The target is the bacterial toxin RelG: MSCYSVEIASEAAKKIKKFDRETQHLIFSYINRNLRNCPDPRASGKALTGPLRGLWRYRIGDYRLLAEIRDGEMLIIAVDVGHRSQVYSRRK

The starting nanobody, numbered sequentially along its chain, is: QVQLQESGGGLVQPGGSLRLSCAASGSISDIFAMGWYRQAPGKQREQVATIFIGGVLQYADSVKGRFTISRDNAKNTVYLQMNSLKPEDTAVYYCNAETGRRGRPSQESWGQGTQVTVSS

Structure prediction before any mutation:
Amino acid sequence: MSCYSVEIASEAAKKIKKFDRETQHLIFSYINRNLRNCPDPRASGKALTGPLRGLWRYRIGDYRLLAEIRDGEMLIIAVDVGHRSQVYSRRK
Amino acid sequence: QVQLQESGGGLVQPGGSLRLSCAASGSISDIFAMGWYRQAPGKQREQVATIFIGGVLQYADSVKGRFTISRDNAKNTVYLQMNSLKPEDTAVYYCNAETGRRGRPSQESWGQGTQVTVSS
Repeated sequence: MSCYSVEIASEAAKKIKKFDRETQHLIFSYINRNLRNCPDPRASGKALTGPLRGLWRYRIGDYRLLAEIRDGEMLIIAVDVGHRSQVYSRRK
Repeated sequence: QVQLQESGGGLVQPGGSLRLSCAASGSISDIFAMGWYRQAPGKQREQVATIFIGGVLQYADSVKGRFTISRDNAKNTVYLQMNSLKPEDTAVYYCNAETGRRGRPSQESWGQGTQVTVSS
């Protein structure tokens, strides 16, 4: 059964490494359950509009994960992650 | 508490391939992330590829598309498949494991390193 691979971009990885261990586990458990082991990465989350059009957003407690979904490669790239109050204000 | 044993380094021509292995033993149930770092002479150690719990992968931009990290859970072994090798990939490659549980301090374990040399 085909499922998506999940990668994390370098900038998002830097942010995750600064979270406490409990937040890291929350984010990675969500990814494993809802992205890696689910054939439809769009079954959860929401497509973004405006300046972030083309990205998909996942809600993980108080955190948000922004991702690019590449269907041709069966690949999801987490491009940003952060607290809901901050993740949309960063351009990296 | 976690011991790491690397293997698979060597000398290879540009464009060639190598596969590194890192076997973990000890308190392996506490491992949160495993991966590879490298250090070339005169340079700082840099992250190459990491596999986190849950199967999330991270690659340095310089190796994307050429290197693949994978894990064999039955053998507690992480592999780095290195294809299309370049002289710039020449370095000592170190296996790394990051451990920890909720409410406990994280710890890192390092292997001894294995030399990879890409030269004609």

All structures and outcomes here are computed predictions, and none is a measurement of binding.

## Variant 1: G54->S and Q58->F

Both substitutions lie in the binder's CDR2, where the G54 backbone hydrogen-bonds to target R36 and Q58 rests against target I8. Predicted binding is far weaker than for the starting design, which remains the current lead. The variant cannot be placed reliably on RelG, so there are no contacts to show which substitution is responsible.

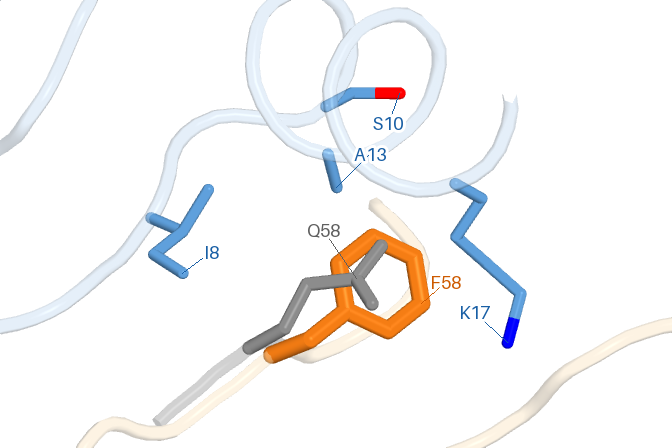
Q58->F is shown near target I8, S10, A13 and K17, with the old side chain in gray, the new one in orange and target residues in blue. Dashes in these pictures mark polar contacts in a single prediction; the text goes by what most predictions agree on, which may be fewer bonds.

## Variant 2: F32->S

In CDR1, F32 lies against a helical patch of the target formed by R21, Q24, H25 and F28. Serine here is predicted to impair binding severely. S32 keeps no lasting contact, and binder I53 leaves target H25. New hydrogen bonds from binder Y37 and Q58 to target K17 and S10 apparently cannot replace the surface the ring covered.

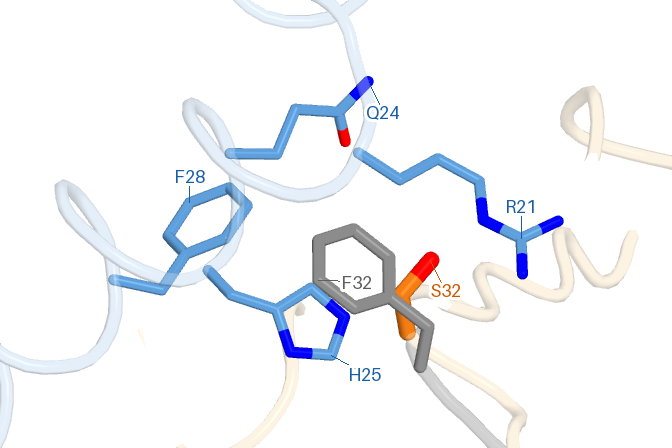
F32->S is shown with target R21, Q24, H25 and F28.

## Variant 3: F52->A

F52, in CDR2, meets the ring of target F28. Cutting it back to alanine is computed to be highly unfavorable, and no reliable binding position emerges. Because this substitution is made alone, it suggests that the ring at 52 helps anchor the interface.

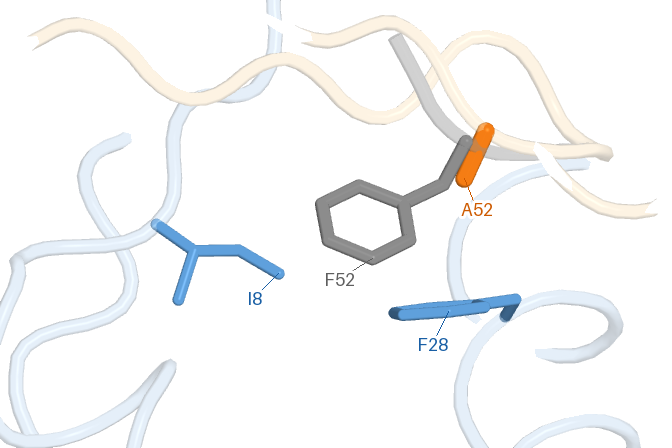
F52->A is shown with target I8 and F28.

## Variant 4: Y59->L

Y59, in CDR2, leans on E7 in a strand of the target. With leucine, predicted binding is essentially unchanged, and the current lead stays. L59 only grazes E7, so close contact there seems dispensable, at least with a sizable nonpolar replacement.

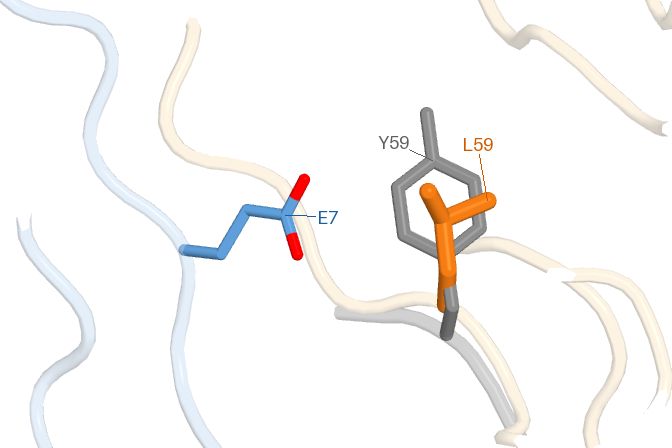
Y59->L is shown with target E7.

## Variant 5: F32->I

Isoleucine replaces the CDR1 ring that covers target R21, Q24, H25 and F28. The variant comes out far behind in the prediction. I32 reaches R21 and H25 but misses Q24 and F28, and binder V56 also loses F28, despite some new hydrogen bonds elsewhere. Hydrophobicity alone seems insufficient: a branched side chain probably cannot span this patch as a flat ring does.

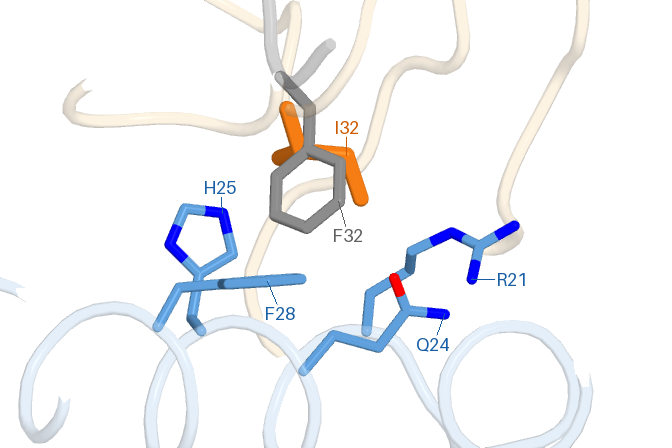
F32->I is shown with target R21, Q24, H25 and F28.

## Variant 6: F32->W and F52->Y

Both binder phenylalanines change: F32 on the target's R21, Q24, H25 and F28, and F52 on its F28. The pair is predicted to improve binding and becomes the current lead. W32 keeps the whole patch and adds a hydrogen bond to Q24, while Y52 holds F28 and extends to target K17. Each preserves a ring and adds a polar group, which plausibly suits this partly polar surface, but their contributions cannot be separated.

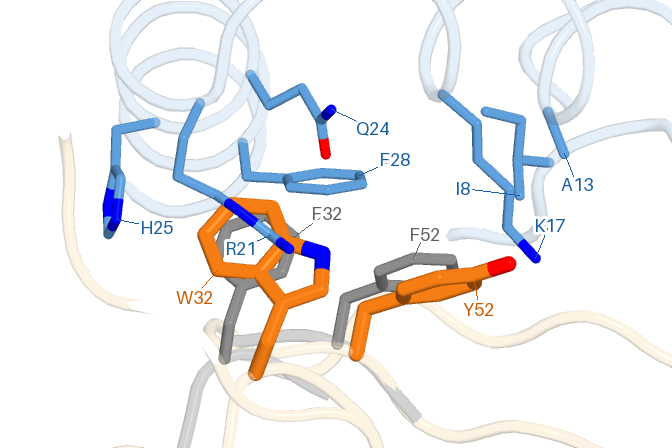
F32->W and F52->Y are shown with target K17, R21, Q24, H25, F28 and nearby residues.

## Variant 7: Y52->D and G54->A

In the current lead, Y52 touches target K17 and F28, and the G54 backbone bonds to target R36. Predicted binding is much weaker, with no dependable placement on the target. Losing the ring at 52 could be enough, as with F52->A, though alanine at 54 may also contribute.

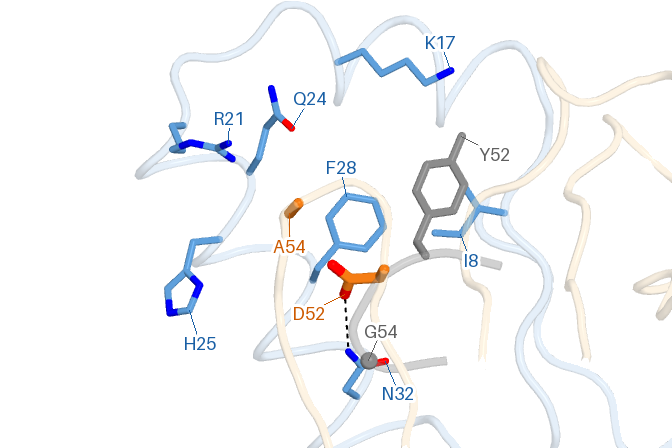
Y52->D and G54->A are shown with target K17, F28, N32 and nearby residues.

## Variant 8: W32->Y

W32 covers the target's helical patch and hydrogen-bonds to its Q24. Tyrosine comes out level in the prediction, so the lead keeps tryptophan. Y32 reproduces both the packing and the hydrogen bond, suggesting that either ring can do this job.

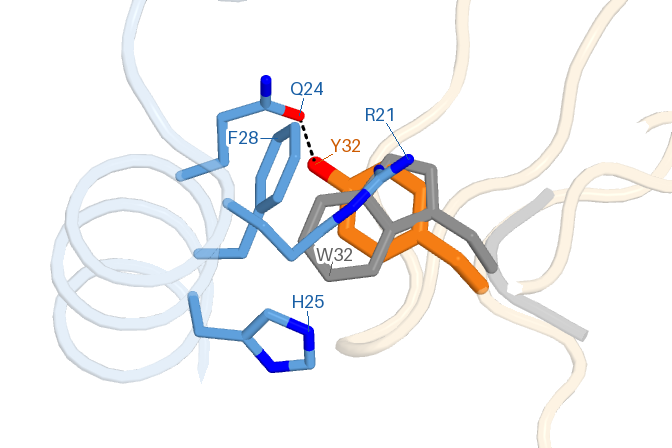
W32->Y is shown with target R21, Q24, H25 and F28.

## Variant 9: L57->G and R101->H

The backbone of L57, in CDR2, pairs with target strand residues V6 and I8, while R101 in CDR3 only brushes target R21. The pair is computed to be neutral and is not kept. The binder shifts: G57 loses the strand pairing, H101 hydrogen-bonds to R21, and W32 trades target R21 and H25 for A13 and I16. Gains and losses may cancel in this different arrangement.

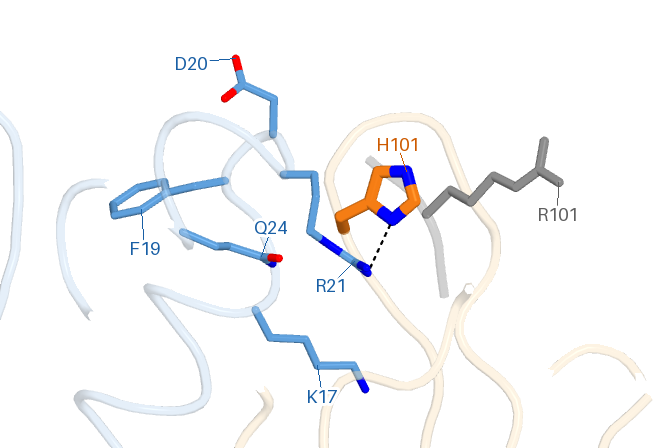
R101->H is shown with target R21 and its neighbors, with the previous binder overlaid on the variant's position.

## Variant 10: Y59->N

Asparagine replaces the binder tyrosine resting on target E7. This is predicted to impair binding. N59 forms a hydrogen bond to E7 and binder R102 gains a salt bridge with target E22, but W32 loses its bond to target Q24. Since leucine was tolerated earlier, bulk at 59 may matter more than a polar partner for E7.

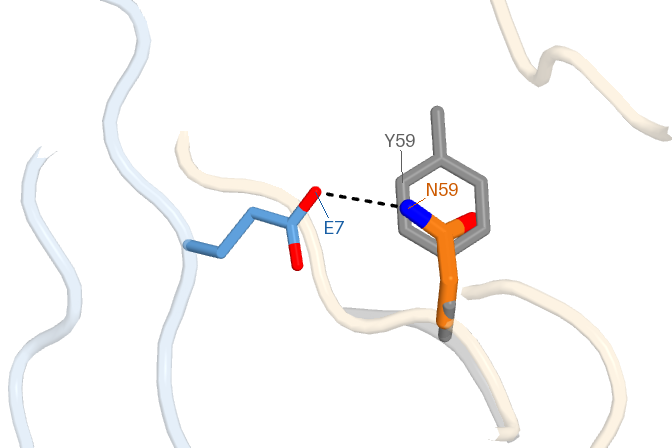
Y59->N is shown with target E7.

## Variant 11: V56->I and G100->L

V56, in CDR2, nestles among the target's hydrophobic I8, F28 and I31, and G100 in CDR3 hardly reaches target R21. The variant falls behind in the prediction. I56 adds contact with target N32 and L100 settles against R21, but W32 loses R21 and its hydrogen bond to Q24. The added bulk may nudge W32 aside, though neither substitution is tested alone.

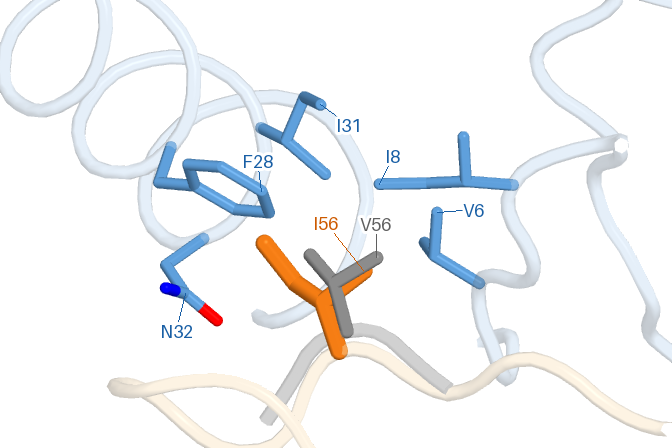
V56->I is shown with target V6, I8, F28, I31 and N32.

## Variant 12: G54->L and L57->A

Both positions bind through their backbones, G54 to target R36 and L57 to target V6 and I8. The combination is computed to be strongly unfavorable. The binder moves, those hydrogen bonds disappear, and L54 merely skims target F28. Even glycine was tolerated at 57 in another pairing, so suspicion falls on 54, without proof.

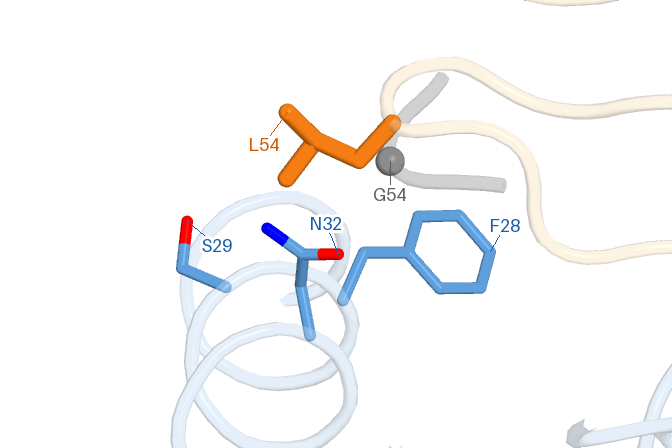
G54->L is shown with target F28, S29 and N32.

## Variant 13: Q58->I and E98->D

Q58 touches target I8, and E98 in CDR3 forms a salt bridge with target R21. Predicted binding is weaker. I58 adds target A13 and D98 keeps the bridge, yet W32 loses both R21 and Q24. The shorter acid might pull R21 out of place, but either substitution could be the cause, and new hydrogen bonds elsewhere do not compensate.

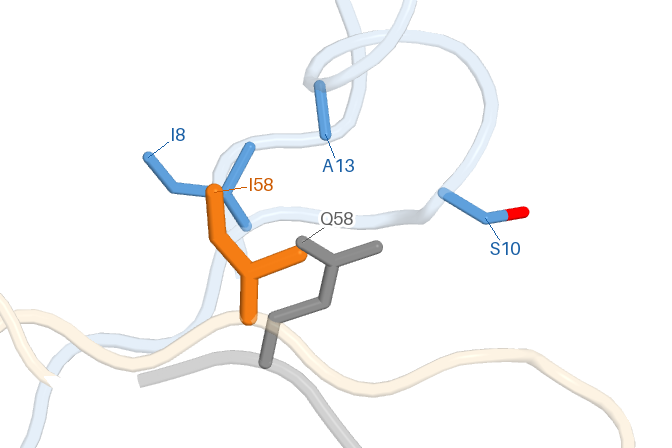
Q58->I is shown with target I8, S10 and A13.

## Variant 14: W32->H and L57->V

These substitutions alter the ring on the target's helical patch and the residue paired with its V6 and I8. Predicted binding holds about steady, and the lead is unchanged. H32 touches target F28 and hydrogen-bonds to R21. V57 keeps the backbone bond to I8 and meets target E7, while binder Q58 gains target S10 and A13. Better contact around the strand may offset the smaller ring.

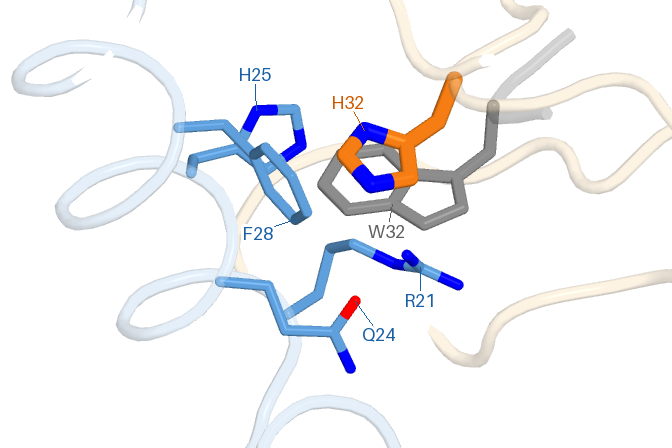
W32->H is shown with target R21, Q24, H25 and F28.

## Variant 15: Y59->S

Serine takes the place of Y59, which lies against target E7. The substitution is computed to be unfavorable. S59 makes no persistent contact, the binder shifts, and the hydrogen bonds from W32 to target Q24 and from G54 to target R36 are lost. As with asparagine, a small polar residue seems to steady the interface less well.

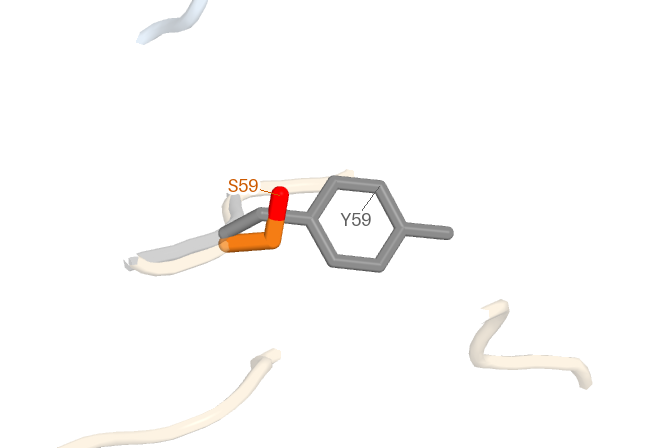
Y59->S is shown with the previous binder overlaid on the variant's position, and no target residue is near enough to draw.

## Variant 16: G55->W and R102->E

G55 in CDR2 lies at the fringe of target V6 and R36, and R102 in CDR3 touches target E22. The variant ties with the current lead in the prediction and is not adopted. W55 rests on R36, but the G54 bond to R36 goes, perhaps an even trade. E102 touches target R21 and E22, and the charge reversal brings no evident net effect in this pairing.

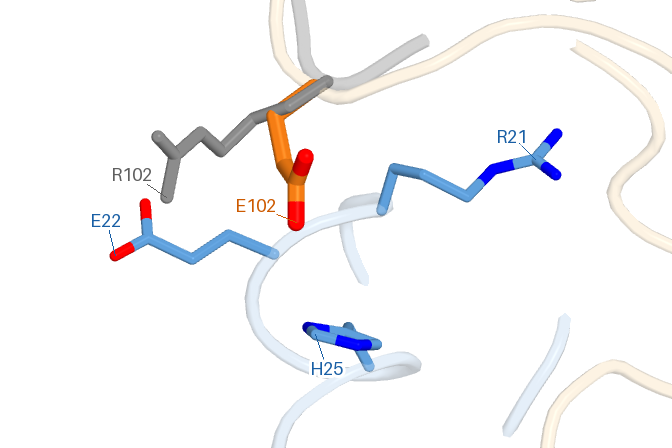
R102->E is shown with target R21, E22 and H25.

## Variant 17: Y52->V and Y59->E

The binder's Y52 contacts target K17 and F28, and its Y59 contacts target E7. Replacing both is predicted to impair binding greatly, leaving the complex without a trustworthy arrangement. Valine removes the ring beside F28, and glutamate could be repelled by E7. Either or both may explain the result.

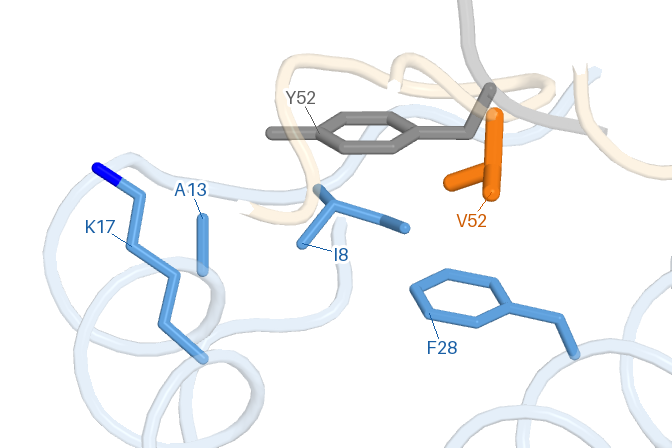
Y52->V is shown with target I8, A13, K17 and F28.

## Variant 18: L57->P

L57 makes backbone hydrogen bonds with target V6 and I8. With proline, predicted binding is stronger, and this variant becomes the current lead. Proline has no backbone NH to donate, and the V6 bond goes, but P57 keeps the I8 bond and lies against target E7, which Y59 releases. Binder V56 trades target I31 for V6, and Q58 hydrogen-bonds to target S10. Valine made similar contacts without a net gain, alongside W32->H, so proline's rigidity may help by holding CDR2 in a suitable shape.

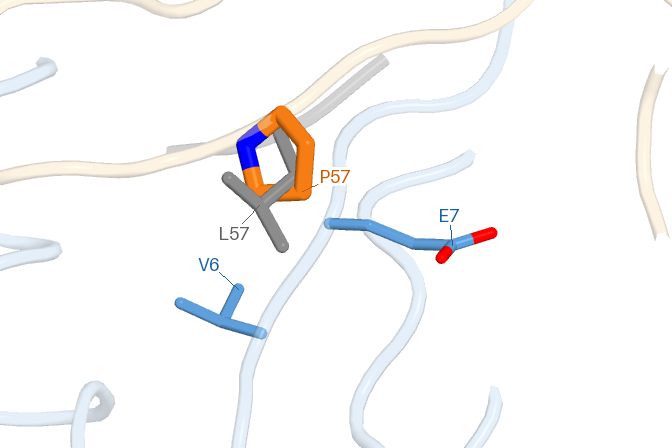
L57->P is shown with target V6 and E7.

## Variant 19: G54->S

G54, whose backbone bonds to target R36, now changes alone. The variant comes out far behind in the prediction. S54 keeps that bond, but binder I53 loses its backbone bond to target N32, and E98 its salt bridge with target R21. Every variant replacing G54 has fared much worse, suggesting that the loop needs glycine's conformational freedom or has no room for a side chain.

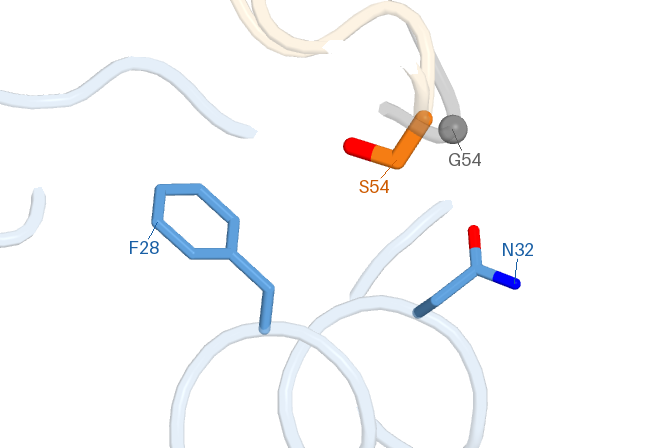
G54->S is shown with target F28 and N32.

## The resulting design

The best design overall is variant 18, carrying F32->W, F52->Y and L57->P: QVQLQESGGGLVQPGGSLRLSCAASGSISDIWAMGWYRQAPGKQREQVATIYIGGVPQYADSVKGRFTISRDNAKNTVYLQMNSLKPEDTAVYYCNAETGRRGRPSQESWGQGTQVTVSS

Its predicted binding is far stronger than that of the starting nanobody, and its interface is modelled with confidence.

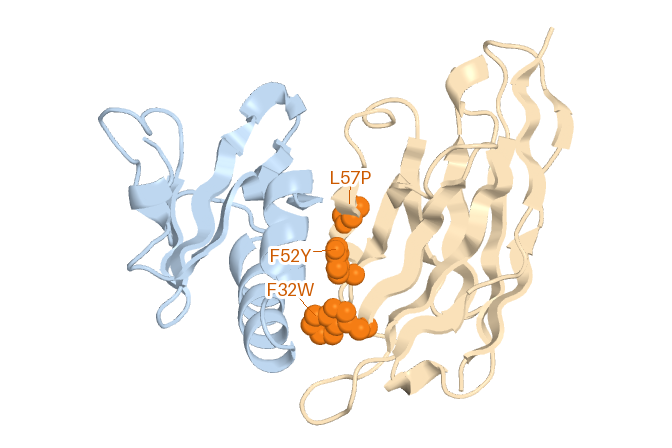
The final complex shows the target in pale blue and the binder in pale orange, with side chains that differ from the start as orange spheres.

## What RelG wants from a binder

The predictions favor aromatic rings at binder positions 32 and 52, both against target F28. At 32, tryptophan or tyrosine also covers target R21, Q24 and H25 and hydrogen-bonds to Q24. At 52, only phenylalanine and tyrosine appear in well-placed designs.

Much of CDR2 binds through its backbone: I53 to target N32, G54 to R36, P57 to I8 and Y59 to S10. The predictions favor glycine at 54, proline at 57 and a bulky residue such as tyrosine or leucine at 59. V56 supplies hydrophobic contact with target V6, I8 and F28, while Q58 and framework D61 hydrogen-bond to target S10. In CDR3, acidic E98 pairs with the target's basic K17 and R21, although the needs of 56, 58 and 98 are not tested separately.

The changes to avoid, according to the predictions, are removing either ring, giving 54 a side chain and putting a small polar residue at 59. Extra contacts also deserve caution when they loosen W32, since several variants gain them and still have weaker predicted binding.